Interviewer: What surface of the target does this nanobody cover?

Designer: The target is a DUF1440 domain-containing protein from Actinomycetes, and the nanobody lies across a patch of helices and loops where charged side chains mix with prolines. Every structure and every effect on binding here comes from computation rather than measurement.

Interviewer: The target's sequence is: MSDHATMSELLHRPSRPSRSGLAGTVSAGLIAGVLATMAKGRAEAWLQPVAERVWPPTDAEKRVPGADPADHPENMPPSEIAERAVTAVDRDEADDADLVGAVGAQLHWGMGLGFAAAYAVAAGRYPRLRFGLGAPAGLALYAATHGSTLPMAGLQPRPWKMPPAAVAWEVGSHVVYGMALEALLRQQARYTR

The starting nanobody's sequence is: QVQLQESGGGLVQAGGSLRLSCAASGYTGSISSDGWYRQAPGKEREFVALISFNDRTDYADSVKGRFTISRDNAKNTVYLQMNSLKPEDTAVYYCAALVPGDGYKEYWGQGTQVTVSS

The two are predicted to dock like this:
């Protein structure tokens, strides 16, 4: 047992970088993640019609899981997961499109915020992860989801089996997400001296 | 080359049932989806039902609850079970397969006539 700490030592301690440093980093990541997820959604809304003008999809291509958030949001992975989850709890509620849509939106936002918080923590520890203005972070998220976990879970085809327009706007929107996330984290850092 | 052959069409009274089959041959890769479309005289071809590679199904609102799409991978055959048929369901029914590749390819059968009498 050591009681070497005195009141004087406690009062003279400089403000610590702290255990709140992790909490502050997570909070900065979540704030940036909200705005980056919004930016990704706007990028999708702009990029999807542009990509579809270059590679016009057929009706069957638009119905491929994950291919058309504008016209077939029910085929998007968060919506499919939400439908399965609601059915498992109460199958009569699974017919409620507003409920299923709300659960799917929460899953989508949770993923965007979760990755943003993890990126903020990892990039704070390993600053080399921040190269490329955040585009590599966005591409890493794309690879970890659409390139691997979503196809492995059977929620959508692998990228080389997706319609080409869908690959284009999806990759593009993830690049926008990563760049927005990094820019916002840098902007927040400027408010702290 | 993928080839699709429909069967099972015919004349049926309103309220009756039919099962359409679509046998596929010539597959060398994977399929993104199999679907059914229909075209009534003087109308544009419309979507009826689709089954994706992961067995997710999708239906036109006009047929939900009455039609069921299914697939037998061992036979390379897709089925459309049509129950509670109405005269409005009268059309030529086409099966289609979406095959991923260089720009996606859509393959179509020749069509089978379904006539629902009142």
């Amino acid at each position: 047992m050591s009681d070497h700490a005195t009141m004087s030592e406690l009062l003279h301690r400089p403000s610590r970088p702290s255990r709140s440093g992790l909490a502050g980093t997570v909070s900065a990541g979540l704030i940036a993640g909200v705005l980056a997820t919004m930016a990704k959604g706007r990028a999708e809304a702009w990029l999807q019609p542009v990509a579809e003008r270059v590679w016009p999809p057929t009706d069957a291509e638009k119905r491929v899981p994950g291919a058309d958030p504008a016209d077939h949001p029910e085929n998007m992975p968060p919506s499919e997961i939400a439908e399965r989850a609601v059915t498992a709890v109460d199958r009569d509620e699974a017919d409620d499109a507003d409920l299923v849509g709300a659960v799917g939106a929460q899953l989508h936002w949770g993923m965007g915020l979760g990755f943003a918080a993890a990126y903020a923590v990892a990039a704070g520890r390993y600053p080399r992860l921040r190269f490329g203005l955040g585009a590599p972070a966005g591409l890493a998220l794309y690879a970890a989801t659409h390139g691997s976990t979503l196809p492995m879970a059977g929620l959508q085809p692998r990228p080389w089996k997706m319609p080409p327009a869908a690959v284009a706007w999806e990759v593009g929107s993830h690049v926008v997400y990563g760049m927005a996330l990094e820019a916002l984290l840098r902007q927040q850092a400027r408010y702290t001296r | 080359q993928v080839q699709l052959q429909e069967s099972g069409g015919g004349l049926v009274q309103a309220g009756g049932s039919l099962r359409l089959s679509c046998a596929a041959s010539g597959y060398t890769g994977s399929i993104s989806s199999d679907g059914w479309y229909r075209q009534a005289p003087g109308k544009e071809r419309e979507f009826v039902a689709l089954i994706s590679f992961n067995d997710r199904t999708d239906y036109a609102d006009s047929v939900k609850g009455r039609f069921t799409i299914s697939r037998d991978n061992a036979k390379n055959t897709v089925y459309l079970q049509m129950n509670s048929l109405k005269p409005e369901d009268t059309a030529v029914y086409y099966c289609a397969a979406l095959v991923p590749g260089d720009g996606y390819k859509e393959y179509w059968g020749q069509g089978t006539q379904v006539t629902v009498s009142s």

Numbering runs sequentially along each chain, without an antibody scheme. Each variant is built on and compared with the best design so far, the reference. What does the binder mutation S30A do?

Designer: S30, in CDR1, hydrogen-bonds to the target's K161. Replacing it is predicted to be harmless, and the reference stays. Alanine makes no lasting contact, so that bond seems to contribute little.

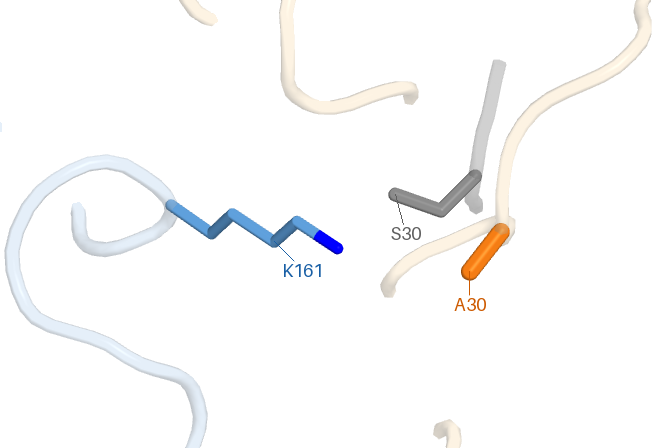
S30A beside the target's K161, with the old side chain gray, the new one orange and target residues blue. Only one of the repeated predictions is pictured each time, with dashes for its possible hydrogen bonds; the discussion ignores those that don't recur across predictions.

Interviewer: What about E106L, in CDR3?

Designer: E106 rests against the target's T58 and hydrogen-bonds to it. With leucine, predicted affinity falls sharply. No reliable pose emerges, but leucine's side chain cannot hydrogen-bond, which may explain the loss.

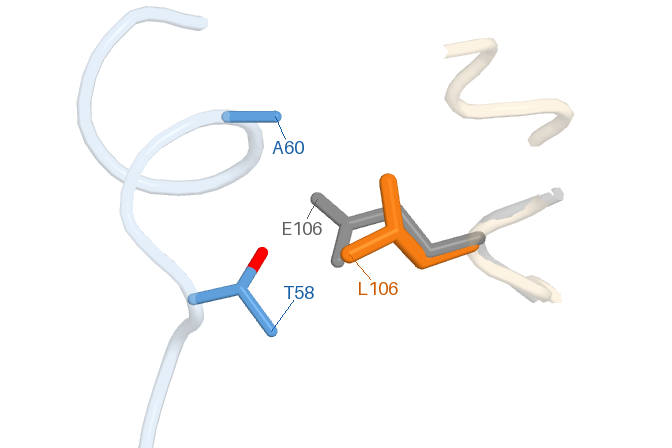
E106L, laid onto the reference's pose, near the target's T58 and A60.

Interviewer: And F53W, which exchanges one aromatic residue for another?

Designer: F53, in CDR2, lies against the target's P65, Q156 and P157. Tryptophan is predicted to weaken binding greatly. The binder's placement becomes uncertain; perhaps the double ring is too large for a space that suits phenylalanine.

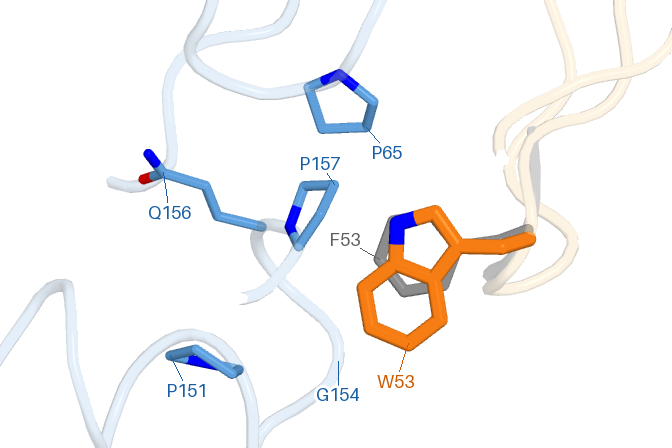
F53W among the target's P65, Q156 and P157.

Interviewer: How does Y104R fare?

Designer: Y104, in CDR3, touches the target's E61, K161, M162 and P163, and hydrogen-bonds to the K161 backbone. The modelled interface improves, making this variant the reference. Arginine forms a salt bridge with the target's E61 and leans on P164. Pairing with that acid probably outweighs the lost tyrosine contacts.

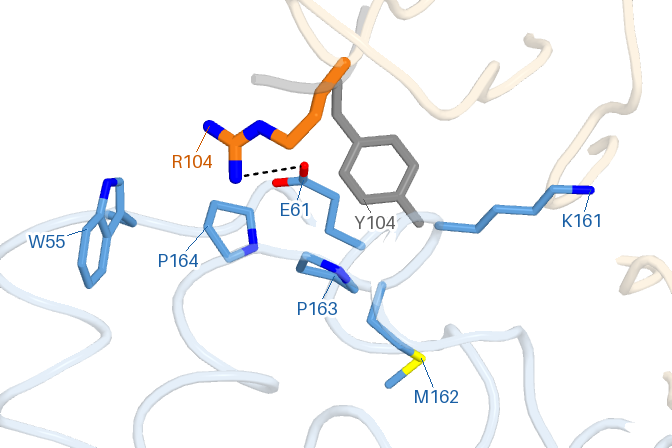
Y104R with the target's E61 and K161 through P164.

Interviewer: What happens with S30W?

Designer: The serine still has its hydrogen bond to the target's K161. Predicted affinity is far lower with tryptophan, so serine stays. There is no dependable pose to explain why. Since alanine is tolerated, the likelier difficulty is fitting a bulky ring into this particular version of the binder.

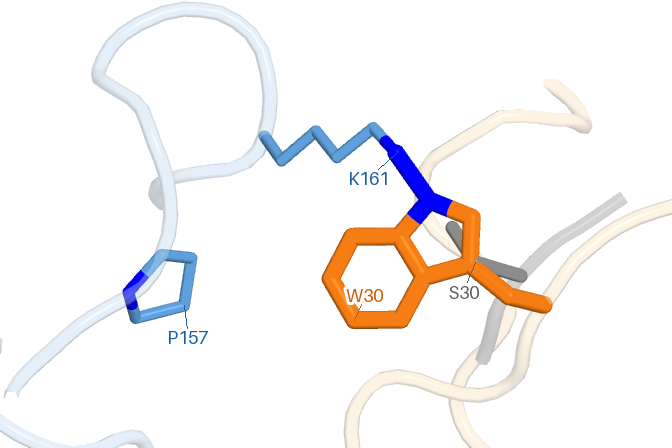
S30W near the target's P157 and K161.

Interviewer: What does P100Y change?

Designer: P100, in CDR3, sits against the target's K161. Predicted affinity holds about level, and proline is retained. Tyrosine keeps that contact and adds a hydrogen bond to the target's E61. Such a bond may only repay the cost of taking both partners out of water.

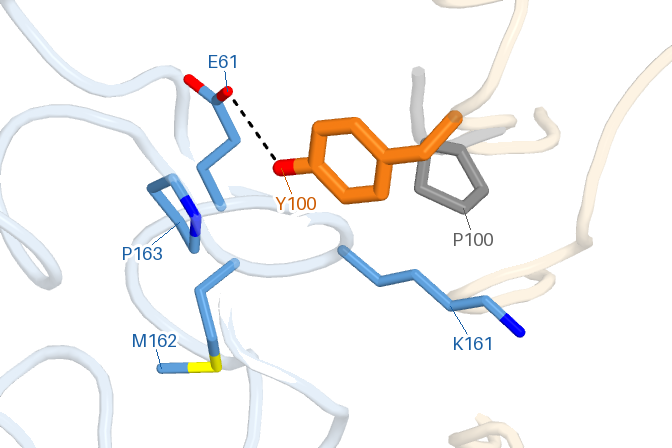
P100Y beside the target's E61, K161, M162 and P163.

Interviewer: And S52G, in CDR2?

Designer: S52 nestles against the target's P65. The modelled interface deteriorates badly, with no trustworthy placement of the binder. Glycine removes the side chain and frees the backbone, so it may both lose the contact and loosen the loop carrying F53.

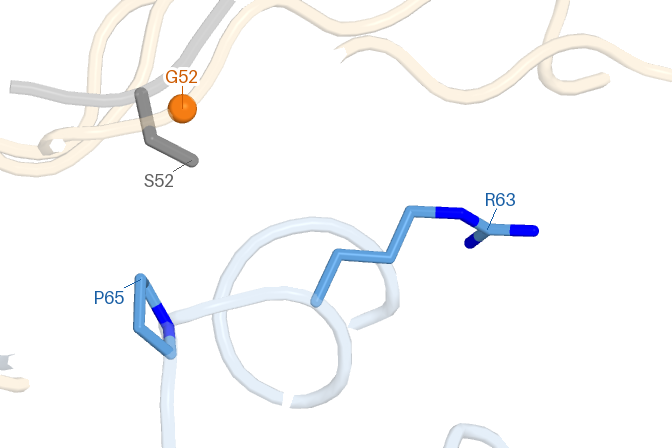
S52G near the target's R63 and P65.

Interviewer: What about P100W and R104V together?

Designer: P100 touches the target's K161, while R104 pairs with E61 and contacts P164. The combination is predicted to be very harmful and yields no reliable pose. Tryptophan might crowd the site, or valine might suit the loop poorly, but their effects cannot be separated.

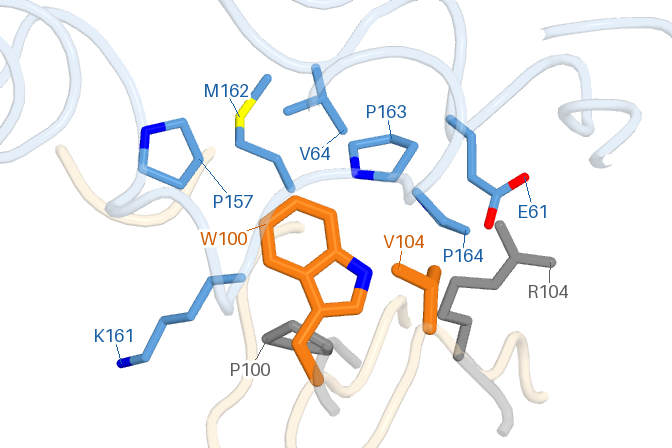
P100W and R104V with the target's E61, K161 and P164.

Interviewer: How does L98A compare with the reference?

Designer: L98, in CDR3, covers the target's A60 and E61. Predicted affinity falls steeply. The binding geometry is unresolved, though shortening leucine to alanine plausibly leaves a gap where nonpolar surface was buried.

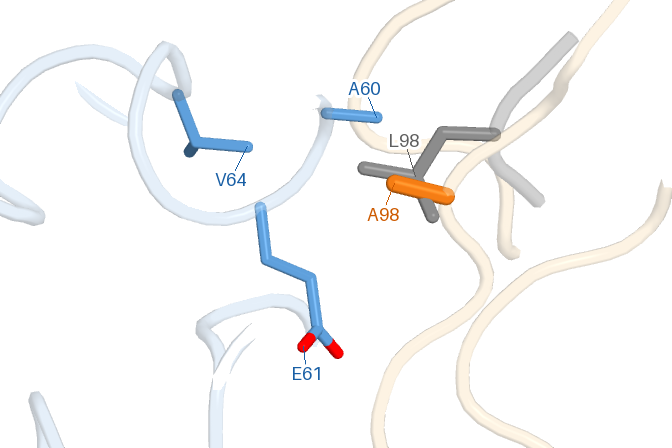
L98A facing the target's A60, E61 and V64.

Interviewer: What happens when S33R comes with N54P?

Designer: S33, in CDR1, only grazes the target's A60, and N54, in CDR2, hydrogen-bonds to the backbone of the target's G154. Together the mutations are predicted to weaken binding severely, leaving no credible pose. Arginine may not fit, and proline gives up the amide while restricting the backbone. Either or both could be responsible.

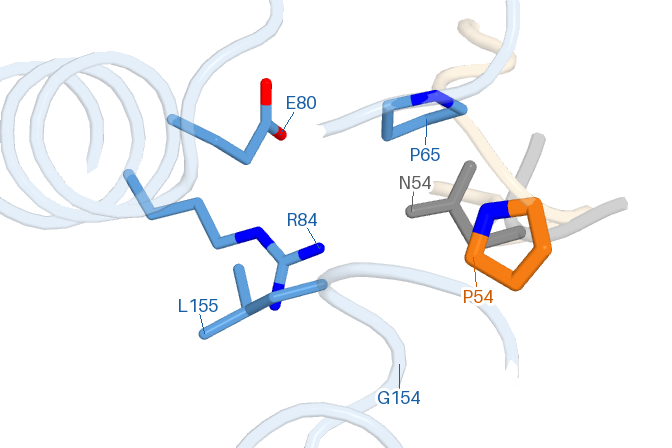
N54P near the target's E80, G154 and L155.

Interviewer: And N54Y alone?

Designer: It replaces the same asparagine, with its bond to the target's G154. Predicted affinity is much lower. The new contacts are unknown, but the result suggests that a small polar side chain meets this backbone in a way a long aromatic one cannot.

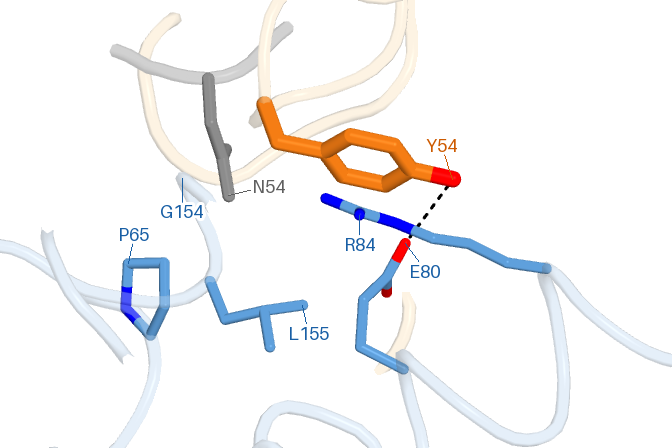
N54Y beside the target's E80, R84 and G154.

Interviewer: What does D58Q do?

Designer: D58, in CDR2, forms a salt bridge with the target's R63 but also lies near the negatively charged E74. Predicted affinity rises, and Q58 joins R104 in the reference. Glutamine lies along the target's R63 and hydrogen-bonds to its side chain, its backbone and N75. A neutral amide probably relieves the repulsion while still engaging the arginine.

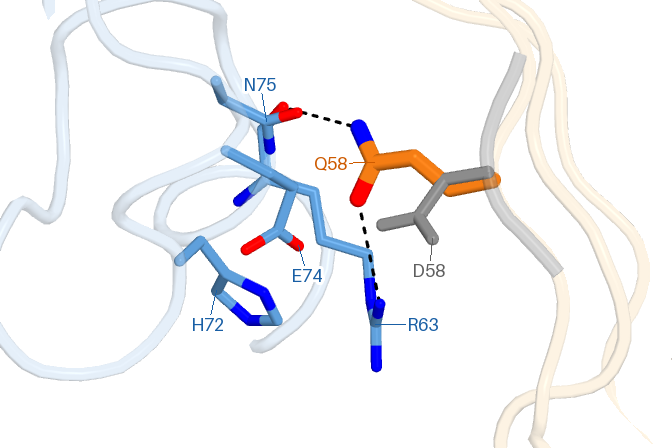
D58Q among the target's R63, E74 and N75.

Interviewer: What about S30W combined with R104N?

Designer: S30 hydrogen-bonds to the target's K161, and R104 touches E61 and P164, forming a salt bridge with the former. The pair is predicted to be helpful and becomes the reference. W30 now rests on the target's P157 and K161, while N104 merely brushes E61, M162 and P164.

S30W is predicted to be very harmful alongside R104 and D58, so its effect appears to depend on the rest of the binder. A smaller residue at 104 may let the loops accommodate the ring, but position 58 differs too, and neither mutation can take the credit alone.

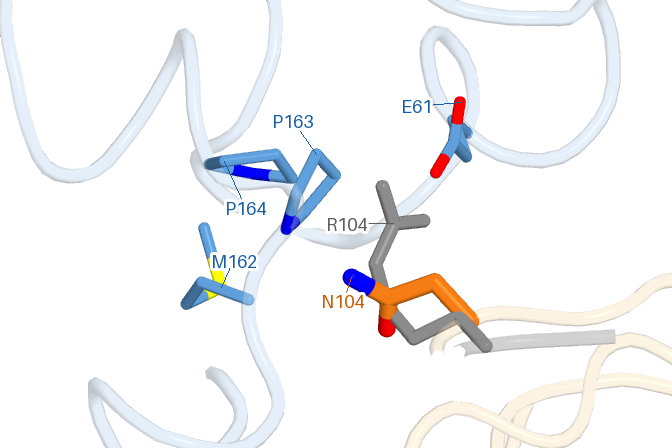
R104N with the target's E61, M162, P163 and P164.

Interviewer: How do F53S and Q58N fare together?

Designer: F53 now contacts the target's P65, G154, Q156 and P157, while Q58 lies on R63 and hydrogen-bonds to its backbone and to N75. The modelled interface deteriorates greatly, and the pose is uncertain. Serine loses the ring's packing and asparagine may be too short for glutamine's bonds, though the share of each is unknown.

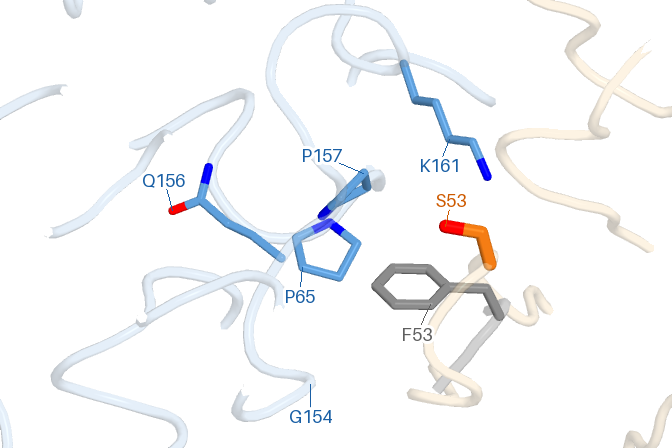
F53S among the target's P65, G154, Q156 and P157.

Interviewer: And S33D?

Designer: S33 has just its glancing contact with the target's A60. Aspartate is predicted to be strongly harmful. It only skims the target's V64 and P65. Elsewhere, the binder's L50 loses contact with A60, and its N104 gains a hydrogen bond to the target's M162 backbone. These small shifts hardly explain so large a loss; the cost may lie in placing a charge at the interface without a partner.

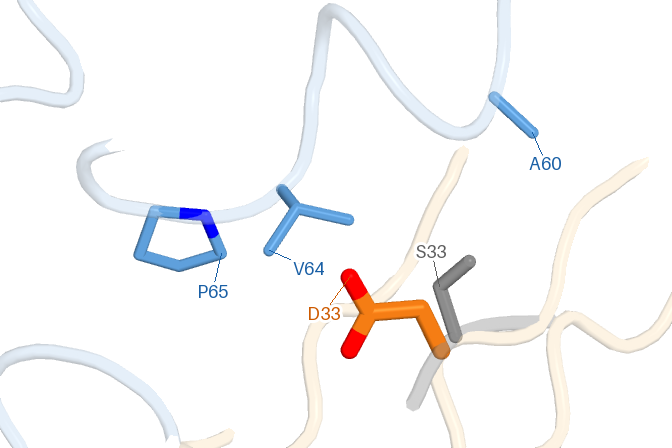
S33D near the target's A60, V64 and P65.

Interviewer: Which design comes out best overall?

Designer: The one carrying S30W, D58Q and Y104N relative to the start. Its predicted affinity is far higher than the starting nanobody's, and its interface is modelled with confidence.

Its sequence is: QVQLQESGGGLVQAGGSLRLSCAASGYTGWISSDGWYRQAPGKEREFVALISFNDRTQYADSVKGRFTISRDNAKNTVYLQMNSLKPEDTAVYYCAALVPGDGNKEYWGQGTQVTVSS

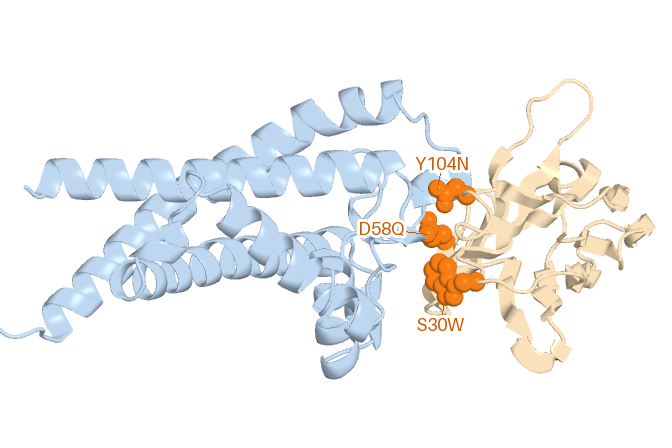
The whole final complex, with the target pale blue, the binder pale orange and the side chains that differ from the start as orange spheres.

Interviewer: So what does this target want from a binder?

Designer: The predictions favor a closely fitted CDR2: serine at 52 and phenylalanine at 53 against the target's P65, asparagine at 54 for the G154 backbone, and neutral glutamine at 58 for R63 and N75. In CDR3, they favor leucine at 98 over the target's A60 and E61, and glutamate at 106 for T58. The binder's Y37, F47, L50 and R56 also make contacts, with R56 pairing with the target's E80 and E83, but no variant tests them.

Binder positions 30 and 104 seem best chosen together. With serine at 30, arginine is favored over tyrosine at 104, yet tryptophan with asparagine ranks higher still. Position 100 accepts proline or tyrosine. The predictions argue against aspartate at 33 or 58, glycine at 52, bulkier aromatics at 53 or 54, alanine at 98 and leucine at 106.